Side-chain replacements in a minibinder against a plasmid stabilization system protein

The target is a plasmid stabilization system protein, or one domain of it, with the sequence: MTWLVNFSAQAEKFLKQQRIPKDIIYRLIQKALMKFRGERININLKKLGGVWEGFYRIRKGKVRIMAEFNFDNASVYIEVIDWRGNAYKS

The starting design is a minibinder of 89 residues: DKELEKYLKQILKIAQEFIKYNEKGYKKSNKELLKIFAEALKENPKALKELYEGLTSMDEKERIKGLRKGMRVLRWALQKYFQELKAKQ

Predicted complex (target, then binder):
Amino acid sequence: MTWLVNFSAQAEKFLKQQRIPKDIIYRLIQKALMKFRGERININLKKLGGVWEGFYRIRKGKVRIMAEFNFDNASVYIEVIDWRGNAYKS
Amino acid sequence: DKELEKYLKQILKIAQEFIKYNEKGYKKSNKELLKIFAEALKENPKALKELYEGLTSMDEKERIKGLRKGMRVLRWALQKYFQELKAKQ
């Protein structure tokens, strides 16, 4: 099943400003999906709760991603991309 | 009622941003988006109940959860709508 990946306005602007290609995001999402299927994947992935219920946090290098996975319709929504250690709420 | 109007405006704003960044070349008025959203909620009465209960809660965290659930429904409805629209072209 092919997964659809969509981006928030904040995520789009961050990627453009930092000159980060979306391919890097797609590869991280693919790794997360492989780990959800039970494969042994080295990825910094944490399930979130509270107001972020349904979201996962993915970290790679200095970058943090907050993404919502919808397994029912095979879609991912990238809500936030920012620098690791940002005071942005977690 | 003011709180519900506030959240509806926020939902519509985020939906417009979703189209802008993810469905380039397409435009929808807020009226059209409300119709798409309403139809999706009619097809999912549990989601409608959860959205209403969340957005009317006295607890800010519960209101934010409700808003996120509503945005999820709308995003999924928009994805389906545009997939079907493109399939007819």
């Amino acid at each position: 099943m092919t997964w659809l990946v969509n981006f928030s306005a904040q995520a789009e602007k961050f990627l453009k400003q930092q000159r980060i290609p979306k391919d890097i995001i797609y590869r991280l999402i693919q790794k997360a999906l492989m780990k959800f299927r039970g494969e042994r994947i080295n990825i910094n992935l944490k399930k979130l709760g509270g107001v972020w219920e349904g979201f996962y946090r993915i970290r790679k290098g200095k970058v943090r991603i907050m993404a919502e996975f919808n397994f029912d319709n095979a879609s991912v929504y990238i809500e936030v991309i920012d620098w690791r250690g940002n005071a942005y709420k977690s | 009622d003011k709180e519900l109007e506030k959240y509806l405006k926020q939902i519509l704003k985020i939906a417009q941003e979703f189209i802008k960044y993810n469905e380039k070349g397409y435009k929808k008025s807020n009226k059209e988006l409300l119709k798409i959203f309403a139809e999706a909620l009619k097809e999912n009465p549990k989601a409608l109940k959860e959205l209403y209960e969340g957005l009317t809660s006295m607890d800010e965290k519960e209101r934010i959860k409700g808003l996120r659930k509503g945005m999820r429904v709308l995003r999924w409805a928009l994805q389906k709508y545009f997939q079907e629209l493109k399939a007819k072209q």

The site on the target consists of strands, their neighboring loops and part of a helix. Helix 1 of the binder lies against target Asn6, Phe7, Ala9 and Glu12. Helix 4 runs from the target loop around Val51 and Trp52, across a strand surface that mixes acidic residues (Glu68, Glu79) with aromatic ones (such as Tyr77), to target Leu4 and Asn73.

Each step makes one replacement in the best design so far and is compared with that design. All structures and changes in binding described here are predictions, not measurements.

1. R72Q replaces Arg72 on binder helix 4, which forms a salt bridge with target Glu68. Predicted binding is essentially unchanged, and the starting design is retained. The glutamine hydrogen-bonds to Glu68 and rests against it, which suggests that a neutral polar contact can stand in for the charged one in this design.

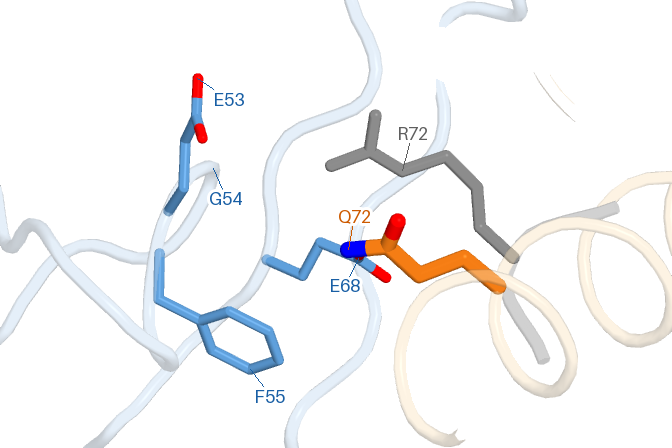
R72Q, with the old side chain in gray, the new one in orange, and target Glu53, Gly54, Phe55 and Glu68 in blue. Only one of the repeated predictions is pictured each time, with dashes for its possible hydrogen bonds; the discussion ignores those that don't recur across predictions.

2. I64H changes Ile64, a helix 4 residue lying against target Val51. Predicted binding is reduced, so isoleucine stays. The variant cannot be placed on the target with confidence, but a polar imidazole is plausibly a poorer partner for valine than an aliphatic side chain is.

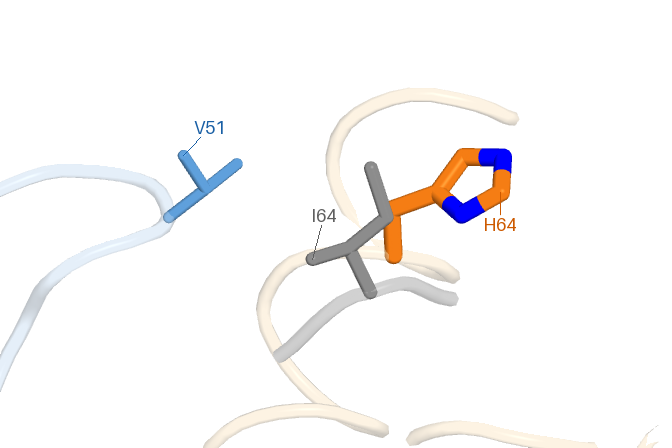
I64H beside target Val51, with the variant laid onto the earlier design's pose.

3. K65Y puts tyrosine in place of binder Lys65, which touches Gly50 in the same target loop. The replacement is computed to be unfavorable and is dropped. No reliable bound structure emerges; a rigid ring may suit the edge of this loop less well than a flexible, charged chain.

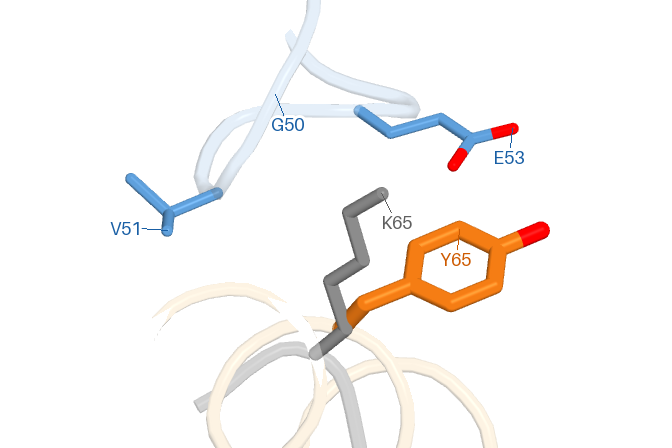
K65Y overlaid on the earlier pose, near target Gly50, Val51 and Glu53.

4. R68E reverses the charge of binder Arg68, which hydrogen-bonds to the backbone of target Val51, lies against Trp52 and Phe55, and pairs with Glu79. Predicted binding is greatly reduced, and arginine is kept. The variant's position is uncertain. Glutamate cannot donate that hydrogen bond and would face another carboxylate, both likely contributors to the loss.

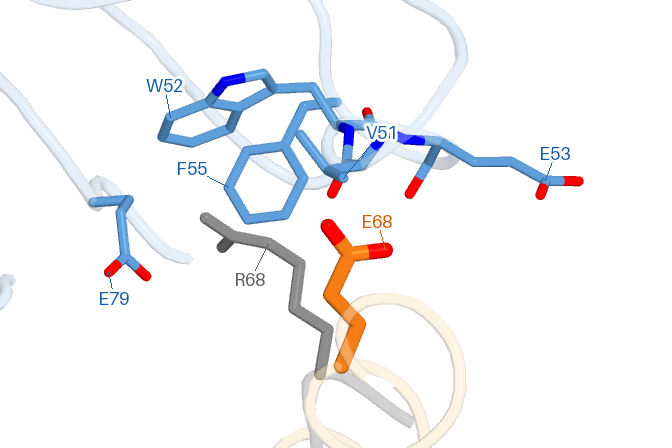
R68E overlaid on the earlier pose, among target Val51, Trp52, Phe55 and Glu79.

5. F18D exchanges Phe18 on binder helix 1, in contact with target Asn6, for aspartate. Predicted binding stays about level, and the replacement is not carried forward. Asp18 touches and hydrogen-bonds to target Tyr77. Elsewhere, binder Arg75 gains a salt bridge to target Glu79, while binder Gln79 loses its hydrogen bond to target Asn6, so gains and losses may roughly cancel.

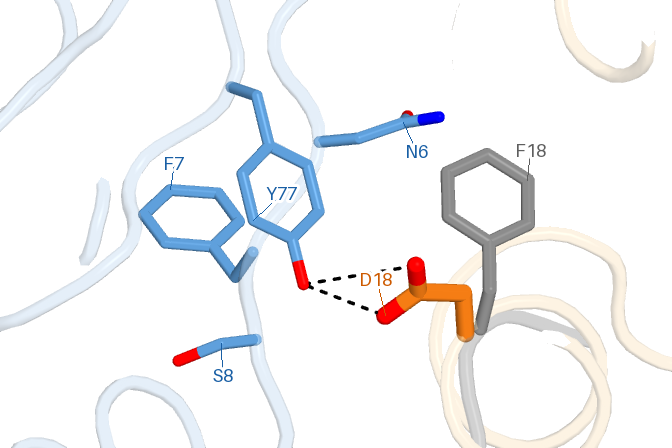
F18D with target Asn6, Phe7, Ser8 and Tyr77.

6. E17L substitutes leucine for Glu17 of helix 1, which rests on target Ala9. It is predicted to impair binding severely and is set aside. The model yields no dependable complex, and the original contact does not explain the result, since leucine would ordinarily suit an alanine neighbor.

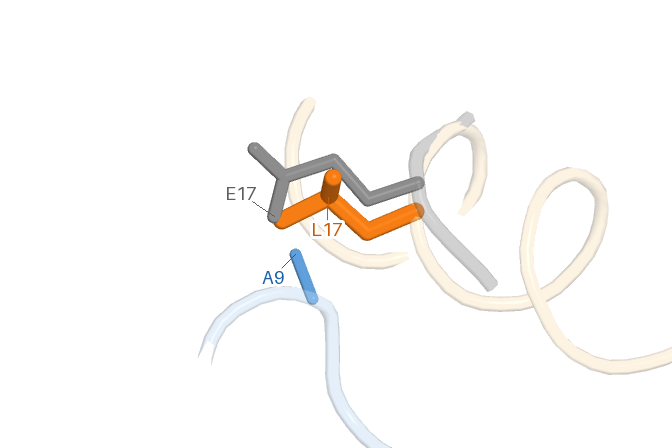
E17L overlaid on the earlier pose, next to target Ala9.

7. Q79V alters Gln79 on helix 4, which touches target Leu4 and hydrogen-bonds to Asn6 and Asn73. Predicted binding is greatly improved, and this variant becomes the best design so far. Val79 only grazes target Leu4, Asn6, Asn73 and Ser75. However, binder Arg72 now reaches target Phe55 and the Glu53 backbone, and binder Trp76 hydrogen-bonds to target Glu68, although some contact with target Val51 and Asn73 is lost. The smaller side chain may let the helix settle in a way that benefits its neighbors.

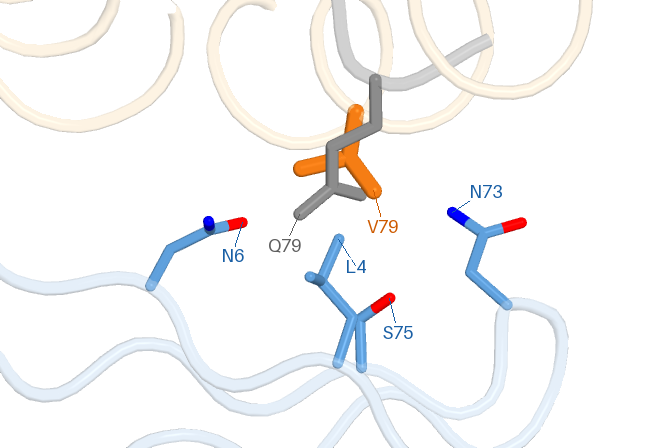
Q79V with target Leu4, Asn6, Asn73 and Ser75.

8. W76N replaces binder Trp76, which hydrogen-bonds to target Glu68 and lies across it, Asn70, Ser75 and Tyr77. The change is computed to be strongly unfavorable, so tryptophan remains. No bound arrangement is well defined, and asparagine is probably too small to cover the strand surface that the indole spans.

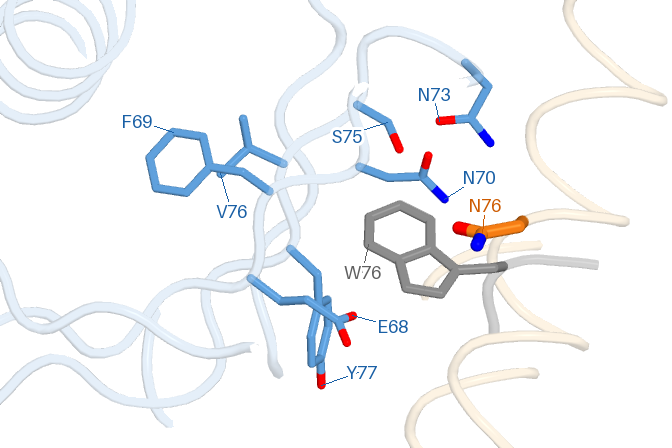
W76N with target Glu68, Asn70, Ser75 and Tyr77.

9. R75Y introduces tyrosine at binder Arg75, which forms a salt bridge with target Glu68 and leans on Tyr77. Predicted binding is sharply reduced, and the variant is discarded. Its contacts cannot be assigned reliably. A ring might still meet Tyr77, but could not supply the positive charge that Glu68 appears to favor.

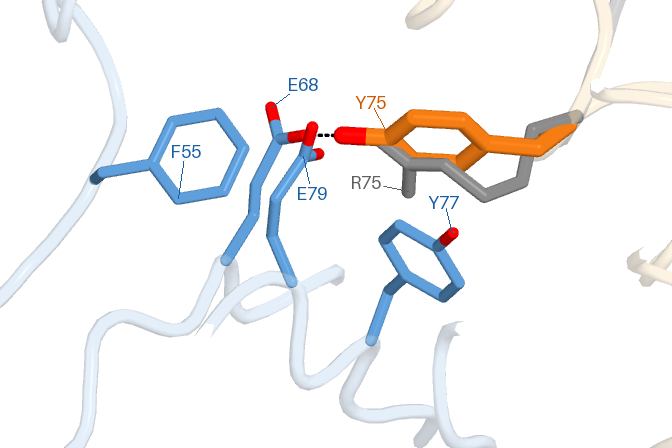
R75Y with target Phe55, Glu68, Tyr77 and Glu79.

10. R72Q is now made in the design carrying Val79, where binder Arg72 pairs with target Glu68, touches Phe55 and hydrogen-bonds to the Glu53 backbone. Here it is predicted to impair binding greatly and is not kept. The variant has no trustworthy placement. The contrast with step 1 suggests that the fit of glutamine depends on how helix 4 sits, so a result in one background need not transfer to another.

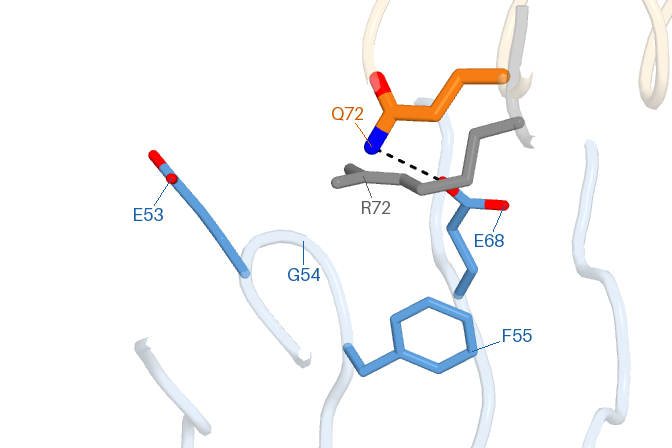
R72Q with target Glu53, Gly54, Phe55 and Glu68.

11. R75G removes the side chain of binder Arg75, the partner of target Glu68 and Tyr77. Predicted binding is much reduced, and arginine again stays. The complex is poorly defined. As with tyrosine, the missing salt bridge is a likely cause, and glycine may also loosen the helix.

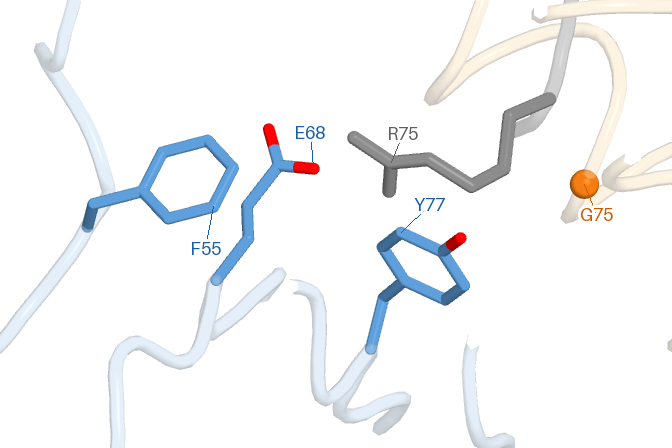
R75G with target Phe55, Glu68 and Tyr77.

12. Y21W enlarges Tyr21 of binder helix 1, which sits against Ala9 and Glu12 on the target helix. This is computed to be highly unfavorable and is not adopted. The model cannot settle on a binding position, perhaps because the indole is too bulky for the space between the helices.

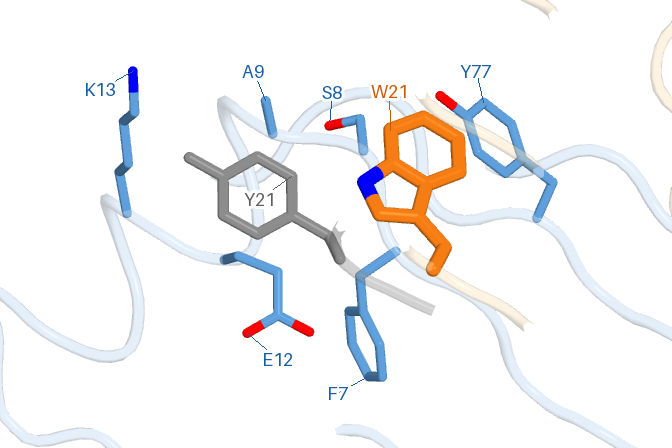
Y21W overlaid on the earlier pose, near target Ala9, Glu12, Lys13 and Tyr77.

13. Y21Q gives the same binder position, facing target Ala9 and Glu12, a flexible amide. Predicted binding is again greatly reduced, leaving tyrosine in place. Without a reliable structure, one reasonable inference is that glutamine offers too little nonpolar surface to Ala9.

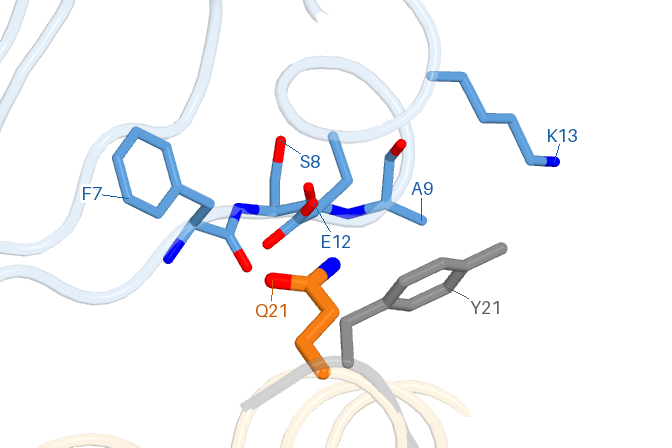
Y21Q overlaid on the earlier pose, near target Phe7, Ser8, Ala9 and Glu12.

14. Q83A shortens Gln83, near the end of binder helix 4, which hydrogen-bonds to target Ser75 and the backbone of Asn73. It is predicted to impair binding heavily and is rejected. The bound position becomes uncertain. A methyl group can make neither bond, and those bonds may secure this end of the helix.

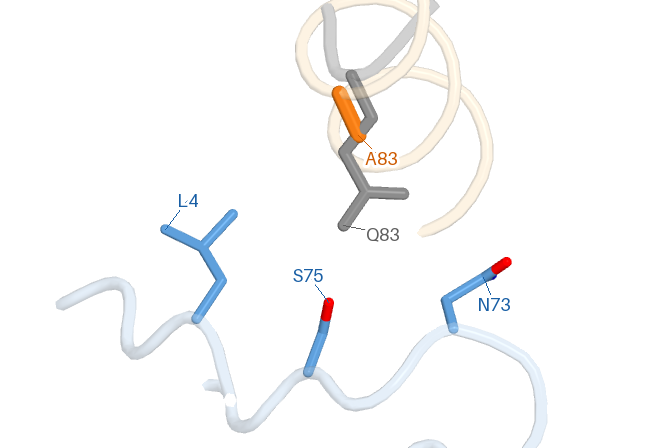
Q83A with target Leu4, Asn73 and Ser75.

15. R72S places serine at binder Arg72, which engages target Glu53, Phe55 and Glu68. Predicted binding is improved, and Ser72 joins Val79 in the best design so far. Serine hydrogen-bonds to target Glu68. Meanwhile binder Ile64 regains target Val51, binder Lys65 forms a salt bridge with target Glu53, and binder Arg68 gains contact with target Phe55. A charge at position 72 thus appears dispensable. Serine may hold Glu68 while leaving its neighbors room that the longer glutamine of step 10 does not.

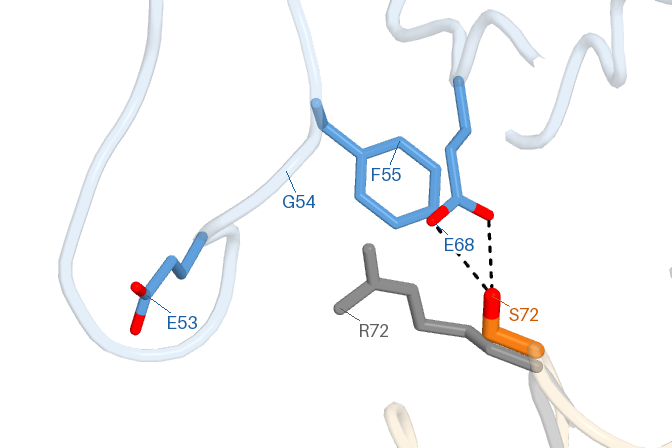
R72S with target Glu53, Gly54, Phe55 and Glu68.

16. R68W swaps in tryptophan for binder Arg68, which contacts target Val51, Trp52, Phe55 and Glu79. The replacement is computed to be very unfavorable and goes no further. The indole touches Trp52 and Glu79 but makes neither the backbone hydrogen bond nor the salt bridge. Binder Ile64 also loses target Val51, and binder Lys65 its bridge to target Glu53, suggesting that the ring disturbs the fit along the loop.

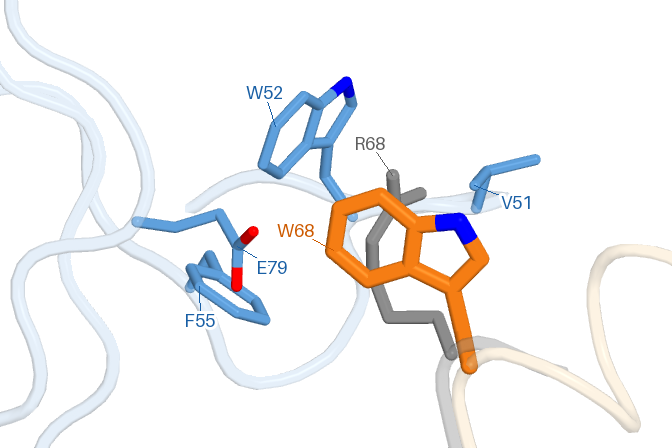
R68W with target Val51, Trp52, Phe55 and Glu79.

17. R68V puts a short, branched side chain where binder Arg68 reaches the target's Val51 backbone, Trp52, Phe55 and Glu79. Predicted binding is severely reduced, so arginine is retained. No convincing complex is obtained. With glutamate and tryptophan also disfavored, the position probably needs arginine's combination of reach and hydrogen-bond donors.

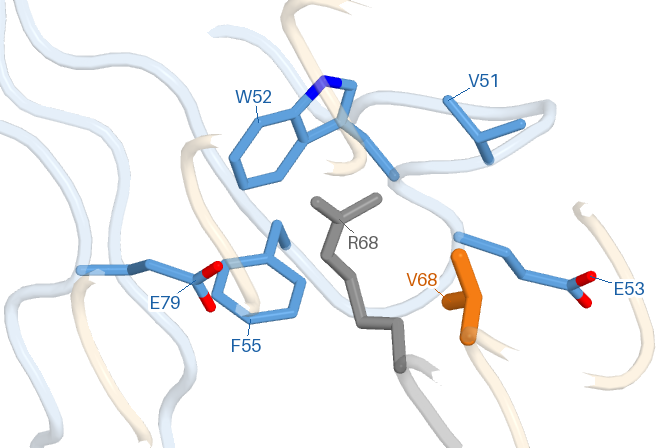
R68V overlaid on the earlier pose, among target Val51, Trp52, Phe55 and Glu79.

18. I14K changes Ile14 of binder helix 1, which has no consistent contact with the target. It is predicted to improve binding and is added to the best design so far. Lys14 forms a salt bridge with target Glu79, while binder Arg68 gives up its own bridge to that residue and binder Trp76 loses its hydrogen bond to target Glu68. The benefit may come from giving helix 1 another anchor while Arg68 continues to hold the loop.

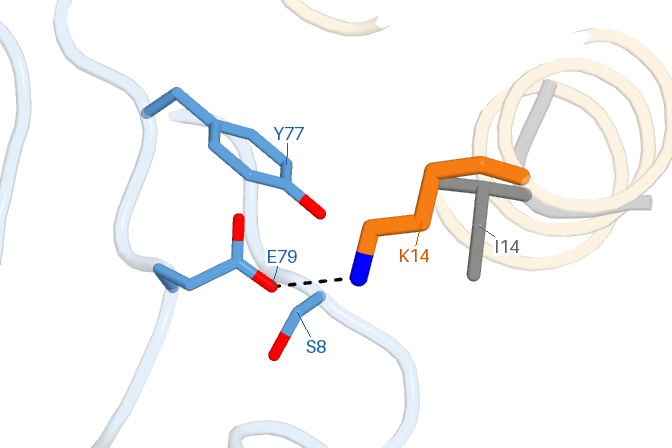
I14K with target Ser8, Tyr77 and Glu79.

19. Y21V trades binder Tyr21, still against target Ala9 and Glu12, for valine. Predicted binding is about the same, and tyrosine is kept. Valine touches target Phe7, Ser8, Ala9 and Glu12, and binder Lys24 gains a salt bridge with Glu12. Together with steps 12 and 13, this suggests that the position needs nonpolar surface of limited bulk, with or without a ring.

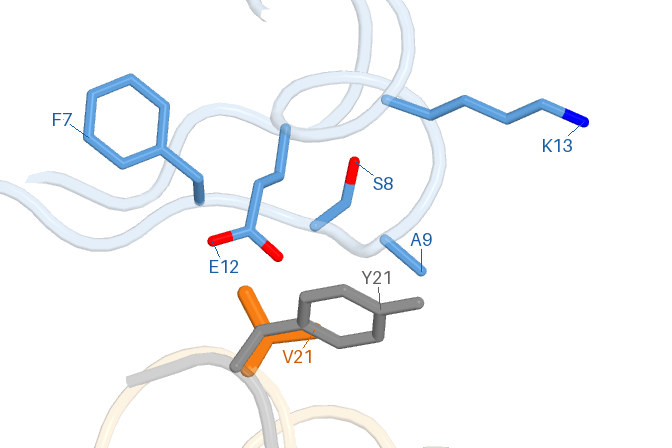
Y21V with target Phe7, Ser8, Ala9, Glu12 and Lys13.

The best design overall is I14K/R72S/Q79V, which has a confidently modelled interface and greatly improved predicted binding relative to the start. Its sequence is: DKELEKYLKQILKKAQEFIKYNEKGYKKSNKELLKIFAEALKENPKALKELYEGLTSMDEKERIKGLRKGMSVLRWALVKYFQELKAKQ

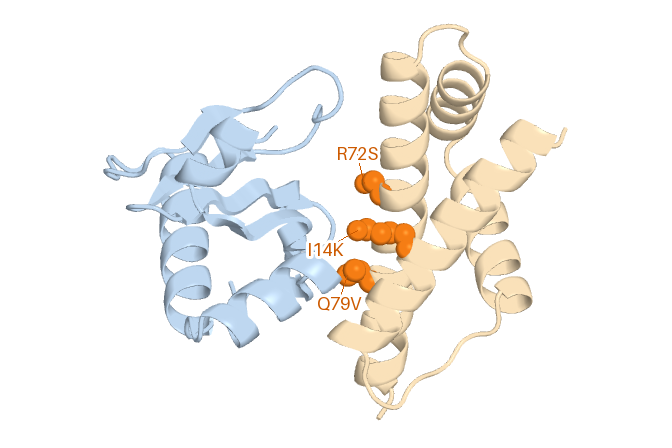
The final complex, with the target in pale blue, the binder in pale orange and the side chains of I14K/R72S/Q79V as orange spheres.

The predictions favor a binder whose helix 4 carries much of the interface. Binder Arg68 bonds to the backbone of target Val51 and lies against Trp52 and Phe55, binder Arg75 pairs with target Glu68, and binder Trp76 covers the strands around target Asn70 and Tyr77. An aliphatic residue at binder position 64 and lysine at 65 suit the adjoining target loop. Smaller side chains are preferred at binder positions 72 and 79, serine and valine respectively, apparently because they let their neighbors engage.

On helix 1, the predictions favor lysine at position 14 to meet target Glu79, and tyrosine or valine at 21 against target Ala9. Position 18 accepts phenylalanine or aspartate, at least in the starting design. Binder Asn22 hydrogen-bonds to target Asn6 and the Phe7 backbone, although its importance is untested.

The changes computed to be worth avoiding are replacing binder Arg68 or Arg75, shrinking Trp76 to asparagine, and introducing histidine at 64, tyrosine at 65, tryptophan or glutamine at 21, or glutamine at 72 alongside Val79. Binder Glu17 and Gln83 are also best retained: neither is among the final design's principal contacts, yet the replacement tried at each greatly reduces predicted binding.